Mutating a nanobody against an NTF2-like protein

The target is an NTF2-like protein from Aspergillaceae: MWWTPATQPRPLTTLPPPSSDEIEAIISVTKGFLAALNTKSSVEFDKYCVRAGGMSLWPPPPTLPRFCTIGAFVEQIAKVTDDIDERIWDPEVKAYGLGNLAAVWAPFRAKINGIVDHVGVELFILHKMNGEWKVTGLADSCRLPTEEEKQLLH

The starting nanobody, numbered sequentially like the target, is: QVQLQESGGGLEQAGDSLRLSCAASGLDKEDAVIGWFRQAPGKEREFVAYISWDGIFIYYTNSVKGRFTISRDNAKNTVYLQMNSLKPEDTAVYYCARIDDPGFSPYRRPEIYWGQGTQVTVSS

All structures here are predicted, and the binding outcomes are computed from them, not measured.

The first step is G103D in the binder's CDR3, where the glycine backbone hydrogen-bonds to target Arg66. Predicted engagement of the target persists essentially unchanged. Asp103 loses that bond and only grazes target Gln76. The starting design remains the baseline.

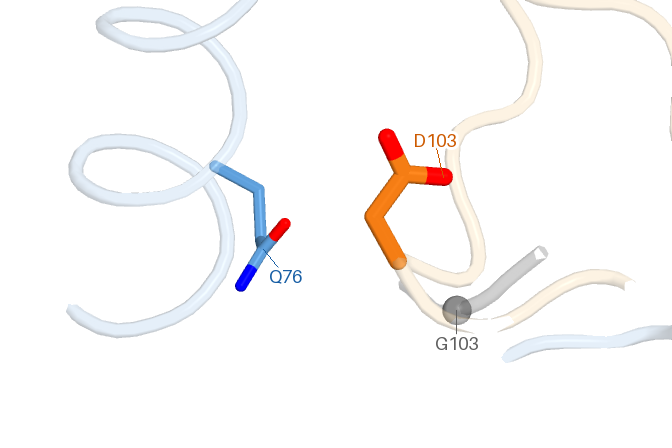
G103D beside target Gln76, with the old residue gray, the new one orange and the target blue. Dashes in these pictures mark polar contacts in a single prediction; the discussion ignores those that don't recur across predictions.

Next comes Y50W+D101T+F104S. In CDR2, Tyr50 rests on target Pro61, Pro62 and Leu64; in CDR3, Asp101 forms a salt bridge with target Arg66 and Phe104 meets target Gln76. The binder likely ranks far below the baseline. No reliable complex emerges, and the mutations' separate effects are unclear.

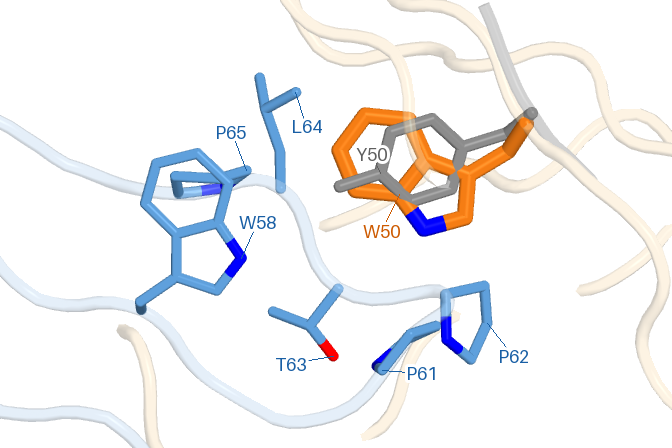
Y50W with target Trp58 and Pro61 through Pro65.

F57I changes a CDR2 residue lying against target Pro65 and Phe67. The variant is predicted to perform better and becomes the baseline. Ile57 keeps Pro65 and trades Phe67 for target Trp58, to which binder Tyr50 now hydrogen-bonds. The smaller hydrophobic side chain may let CDR2 settle more comfortably there.

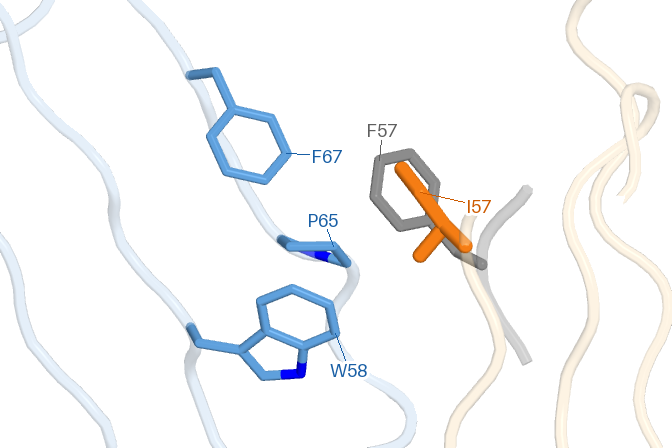
F57I with target Trp58, Pro65 and Phe67.

Y50I replaces the tyrosine that now bonds to target Trp58 and packs against Leu64 and Pro65. The mutation is expected to leave the binder far less able to bind. The complex cannot be placed with confidence, perhaps because isoleucine lacks both the ring and the hydroxyl.

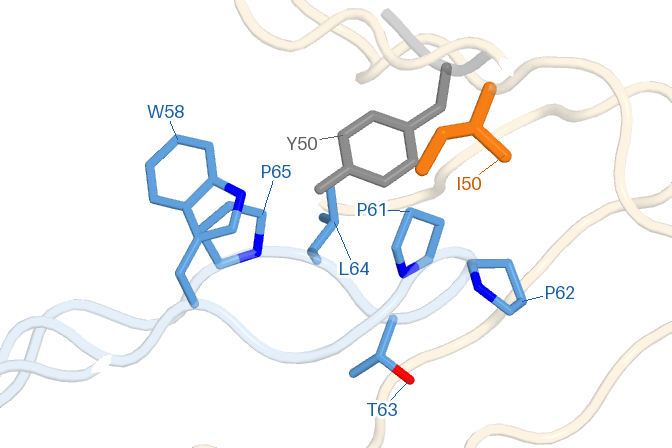
Y50I with target Trp58 and Pro61 through Pro65.

Y50W, now alone, puts a larger ring at the same site. The modelled grip is far worse, with no dependable pose. Aromatic character is apparently not enough, and tryptophan may be too bulky beside this target loop.

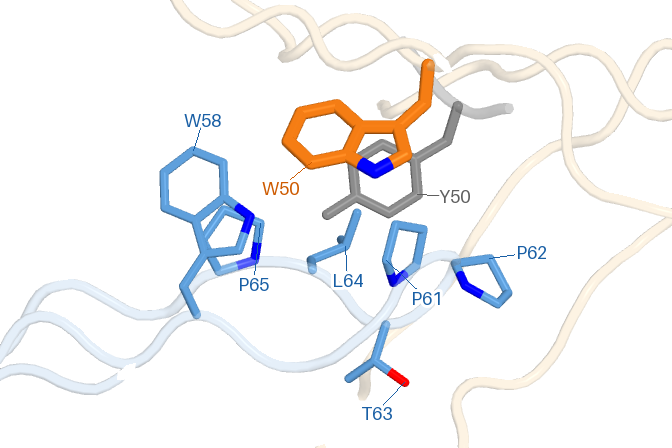
Y50W with target Trp58 and Pro61 through Pro65.

Y59F+G103Q+P110R alters binder Tyr59, which touches target Trp58 and Pro61, Gly103, bonded to target Arg66, and Pro110, which sits on target Pro62 and Thr63. Predicted engagement wanes sharply. The arrangement is too uncertain to interpret, though a long, charged arginine could be a poor substitute for compact proline packing.

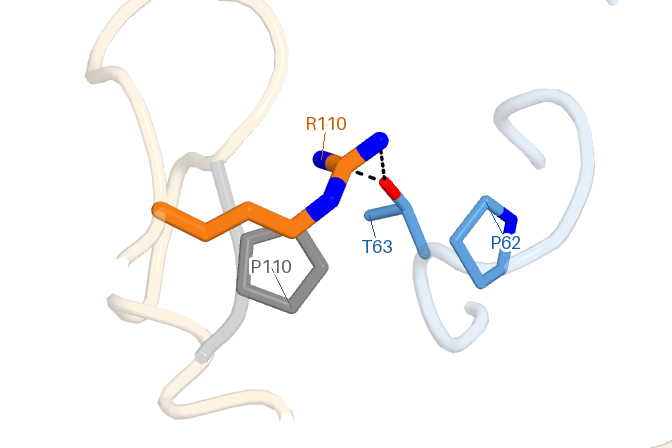
P110R with target Pro62 and Thr63.

G103H+S105T+P110K revisits binder Gly103 and Pro110 and adds Ser105, which only brushes target Gln76 and Val80. The binder likely ranks well below the baseline, without a credible pose. This step and the previous one both put a positive charge at 110 and enlarge 103, so either could be responsible.

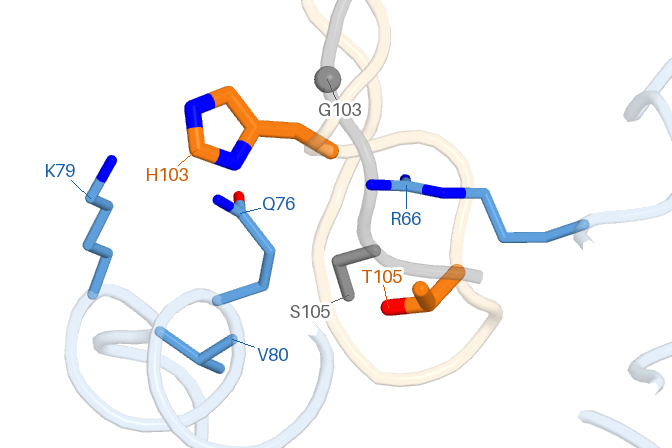
G103H+S105T with target Arg66, Gln76, Lys79 and Val80.

Y50N offers a small polar residue in place of the tyrosine at target Trp58, Leu64 and Pro65. Its computed performance is far worse, and the binding mode is unresolved. Asparagine can hydrogen-bond, but probably lacks the reach and packing surface needed.

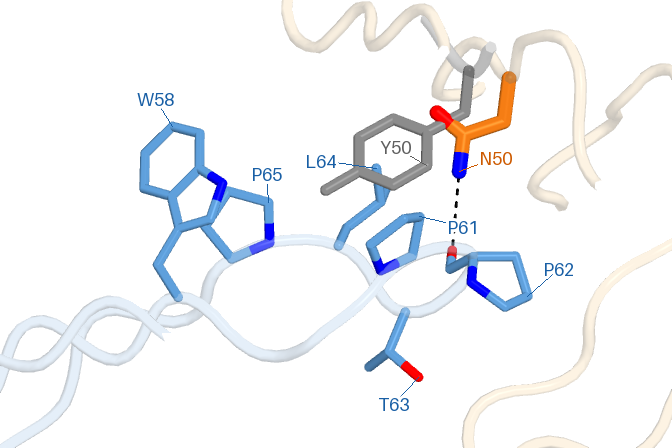
Y50N with target Trp58 and Pro61 through Pro65.

I99K+P106Q+I112N changes CDR3, where Ile99 touches target Leu64, Pro106 touches target Leu57, Pro59 and Phe73, and the binder's Ile112 touches target Pro62. The binder is expected to be much less able to bind. No trustworthy complex forms, plausibly because polar groups replace nonpolar packing at several places at once.

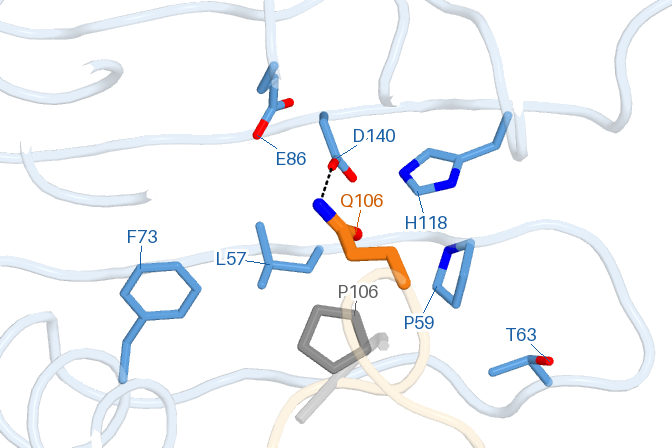
P106Q with target Leu57, Pro59, Phe73, Glu86, His118 and Asp140.

I57T+F104Y+Y107M follows. Binder Ile57 meets target Trp58 and Pro65, while Phe104 covers target Arg66, Cys68, Ala72 and Gln76. Tyr107 nestles among target Phe73, Ile77, Ile84, Ile112 and His118 and hydrogen-bonds to Glu86. The predicted grip is far worse and the pose uncertain. Losing Tyr107's ring and hydroxyl is one possible cause.

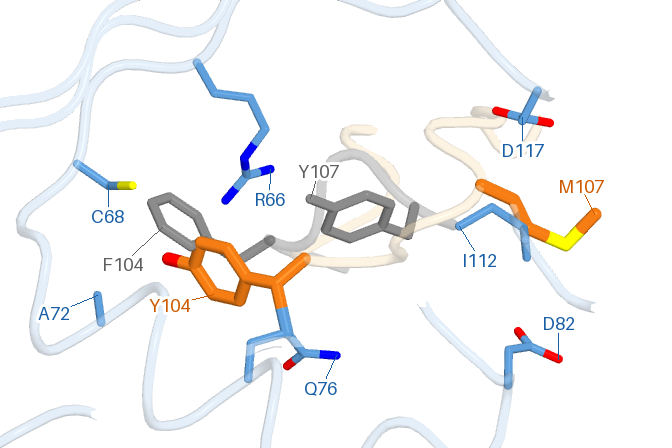
F104Y+Y107M with target Arg66, Cys68, Ala72, Gln76, Asp82, Ile112 and Asp117.

Y50F removes only the hydroxyl from the binder tyrosine bonded to target Trp58. Modelled engagement wanes. Phe50 still packs on Leu64 and Pro65 and adds Pro62, but the hydrogen bond is gone. Taken with the other substitutions here, this suggests that a ring of this size holds the pose and the hydroxyl strengthens it.

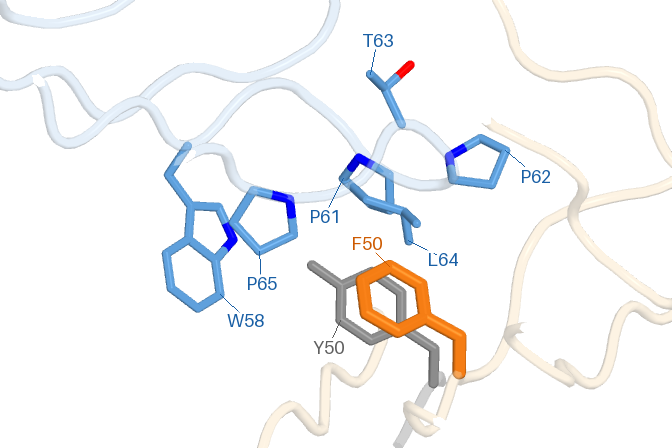
Y50F with target Trp58 and Pro61 through Pro65.

Y107W enlarges the binder residue that sits in the hydrophobic pocket and bonds to target Glu86. The variant likely ranks below the baseline. Trp107 retains target Ile84 and Ile112 but leaves Phe73, Ile77 and His118 for Val80 and Asp117, bonding to Asp82 instead of Glu86. The larger ring seems unable to sit where tyrosine does.

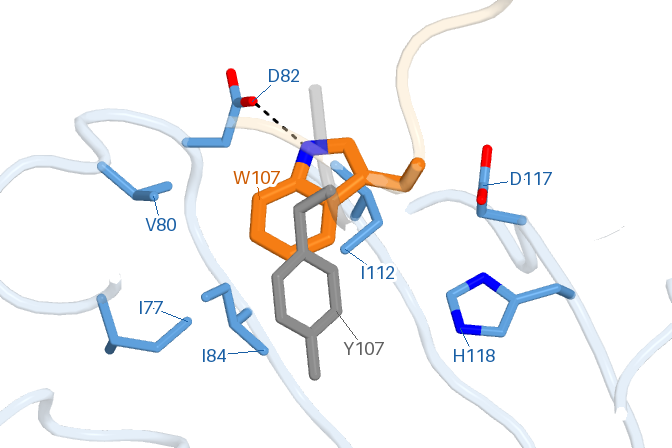
Y107W with target Ile77, Val80, Asp82, Ile84, Ile112, Asp117 and His118.

K29E+F104L+P106R combines a CDR1 lysine lacking steady contacts with Phe104, near target Arg66 and Gln76, and Pro106, on target Leu57, Pro59 and Phe73. Predicted performance is far worse. Arg106 forms salt bridges with target Glu86, Glu122 and Asp140, and Leu104 touches target Gln76 and Val80. However, binder Asp101 loses its bridge to Arg66, and Tyr107 and Pro110 lose some packing. The new charge pairs may come at the cost of displacing CDR3.

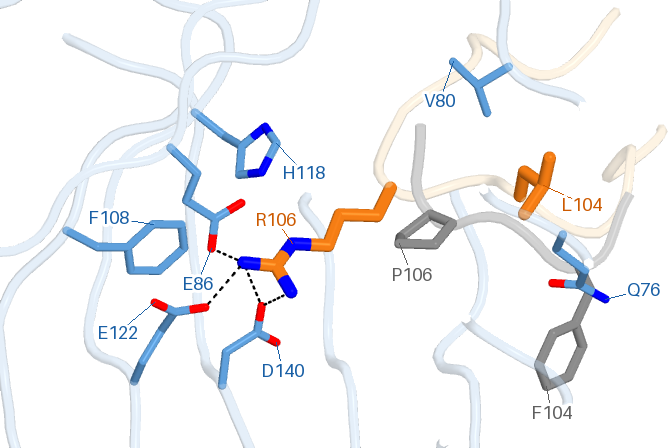
F104L+P106R with target Gln76, Val80, Glu86, Phe108, His118, Glu122 and Asp140.

I99N+D101Q+P106I changes binder Ile99 and Asp101, both against target Leu64, along with Pro106 beside target Phe73. The binder is thought to be far less able to bind, and no convincing pose results. Glutamine cannot keep Asp101's salt bridge to target Arg66, which may contribute.

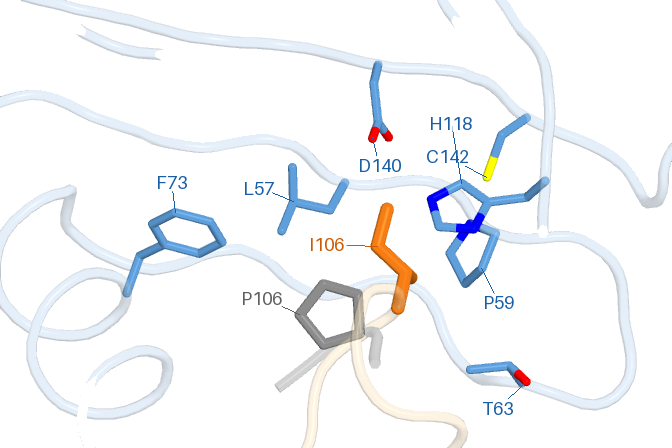
P106I with target Leu57, Pro59, Phe73, His118, Asp140 and Cys142.

I99Y alone swaps the binder isoleucine on target Leu64 for an aromatic residue. The computed grip is far worse, with no reliable placement. Since lysine and asparagine also appear in poorly ranked variants, this position may need a modestly sized nonpolar side chain.

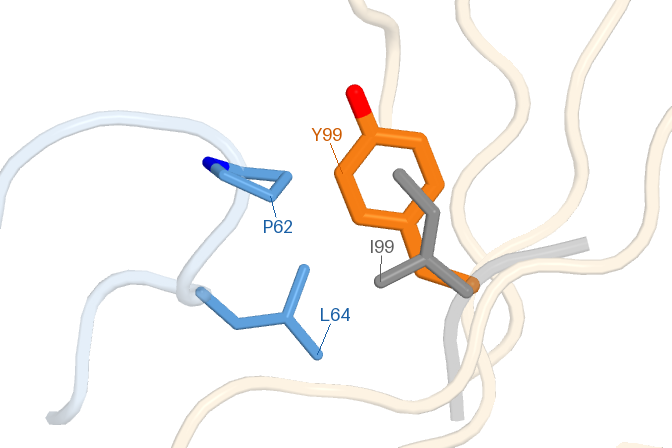
I99Y with target Pro62 and Leu64.

V33T+F104L+S105L alters CDR1 Val33, on target Leu64, Phe104, across target Arg66, Cys68, Ala72 and Gln76, and Ser105, barely reaching target Gln76 and Val80. Predicted engagement intensifies, making this the new baseline. Thr33 and Leu104 keep their predecessors' contacts, while Leu105 packs against Gln76, Ile77 and Val80. Covering that partly hydrophobic surface is a plausible benefit, although no variant isolates it.

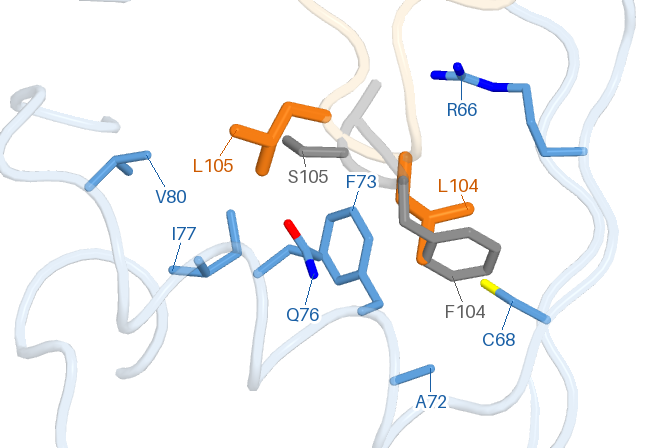
F104L+S105L with target Arg66, Cys68, Ala72, Phe73, Gln76, Ile77 and Val80.

P106K+R108D+I112L changes binder Pro106, now against target Phe73 and His118, Arg108, skimming target Thr63 and Val80, and Ile112, skimming target Pro62. The binder likely ranks above the baseline, and all three mutations are carried forward. The pose shifts. Lys106 packs on target Leu57 and Pro59, hydrogen-bonds to His118 and forms salt bridges with Glu86 and Asp140. Leu112 settles on Pro62, while Asp108 makes little contact. Lysine may fit the acidic site with less disruption than arginine, but the accompanying mutations differ, so the credit stays shared.

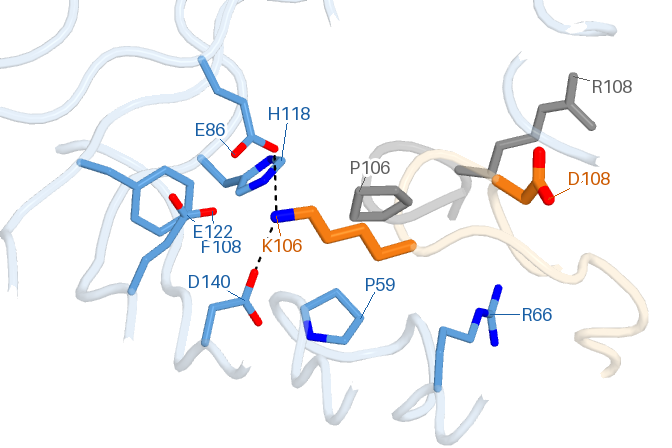
P106K+R108D with target Pro59, Arg66, Glu86, Phe108, His118, Glu122 and Asp140.

D28T+K29E+A32G changes CDR1 residues that have no steady target contact. The variant is predicted to perform on par with the baseline, which is retained. The new residues also stay clear of the target, probably explaining the lack of effect.

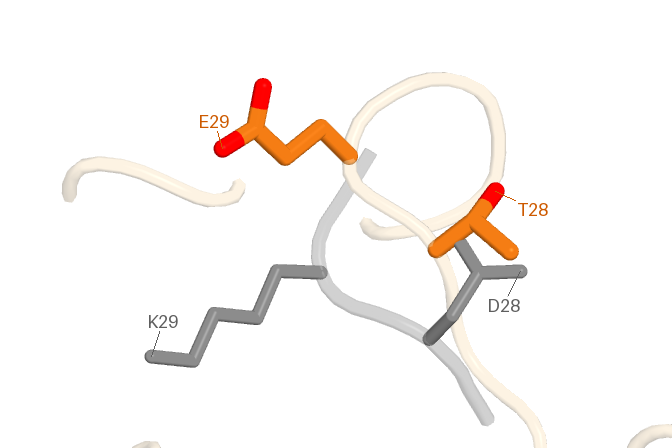
D28T+K29E, with no target residue close enough to draw.

The best design carries V33T+F57I+F104L+S105L+P106K+R108D+I112L. It has a confidently modelled interface and is predicted to bind far better than the start: QVQLQESGGGLEQAGDSLRLSCAASGLDKEDATIGWFRQAPGKEREFVAYISWDGIIIYYTNSVKGRFTISRDNAKNTVYLQMNSLKPEDTAVYYCARIDDPGLLKYDRPELYWGQGTQVTVSS

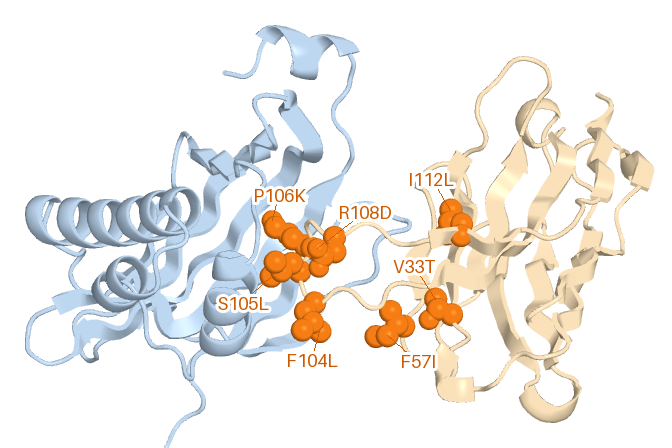
The final complex, with the target pale blue, the binder pale orange and the mutated side chains as orange spheres.

The predictions favor a close, largely nonpolar fit around the target's Trp58 and its loop from Pro61 to Pro65. On the binder, that means tyrosine at 50 and isoleucine at 57 and 99, supported by Phe37, Phe47, Tyr59, Pro110 and Leu112. They also favor Tyr107 in the hydrophobic pocket, bonded to target Glu86. The best model keeps Asp101 and Arg109 paired with target Arg66 and Asp117. With less certainty, because they arrive in combinations, it supports leucines at 104 and 105 along the target helix around Gln76, and lysine at 106 facing target Glu86 and Asp140.

The predictions argue against replacing binder Tyr50 or enlarging 99 or 107 and, more tentatively, against polar residues at 99 or positive charge at 110. New salt bridges that come with the loss of established contacts are no assured gain, and mutating CDR1 residues away from the target offers little.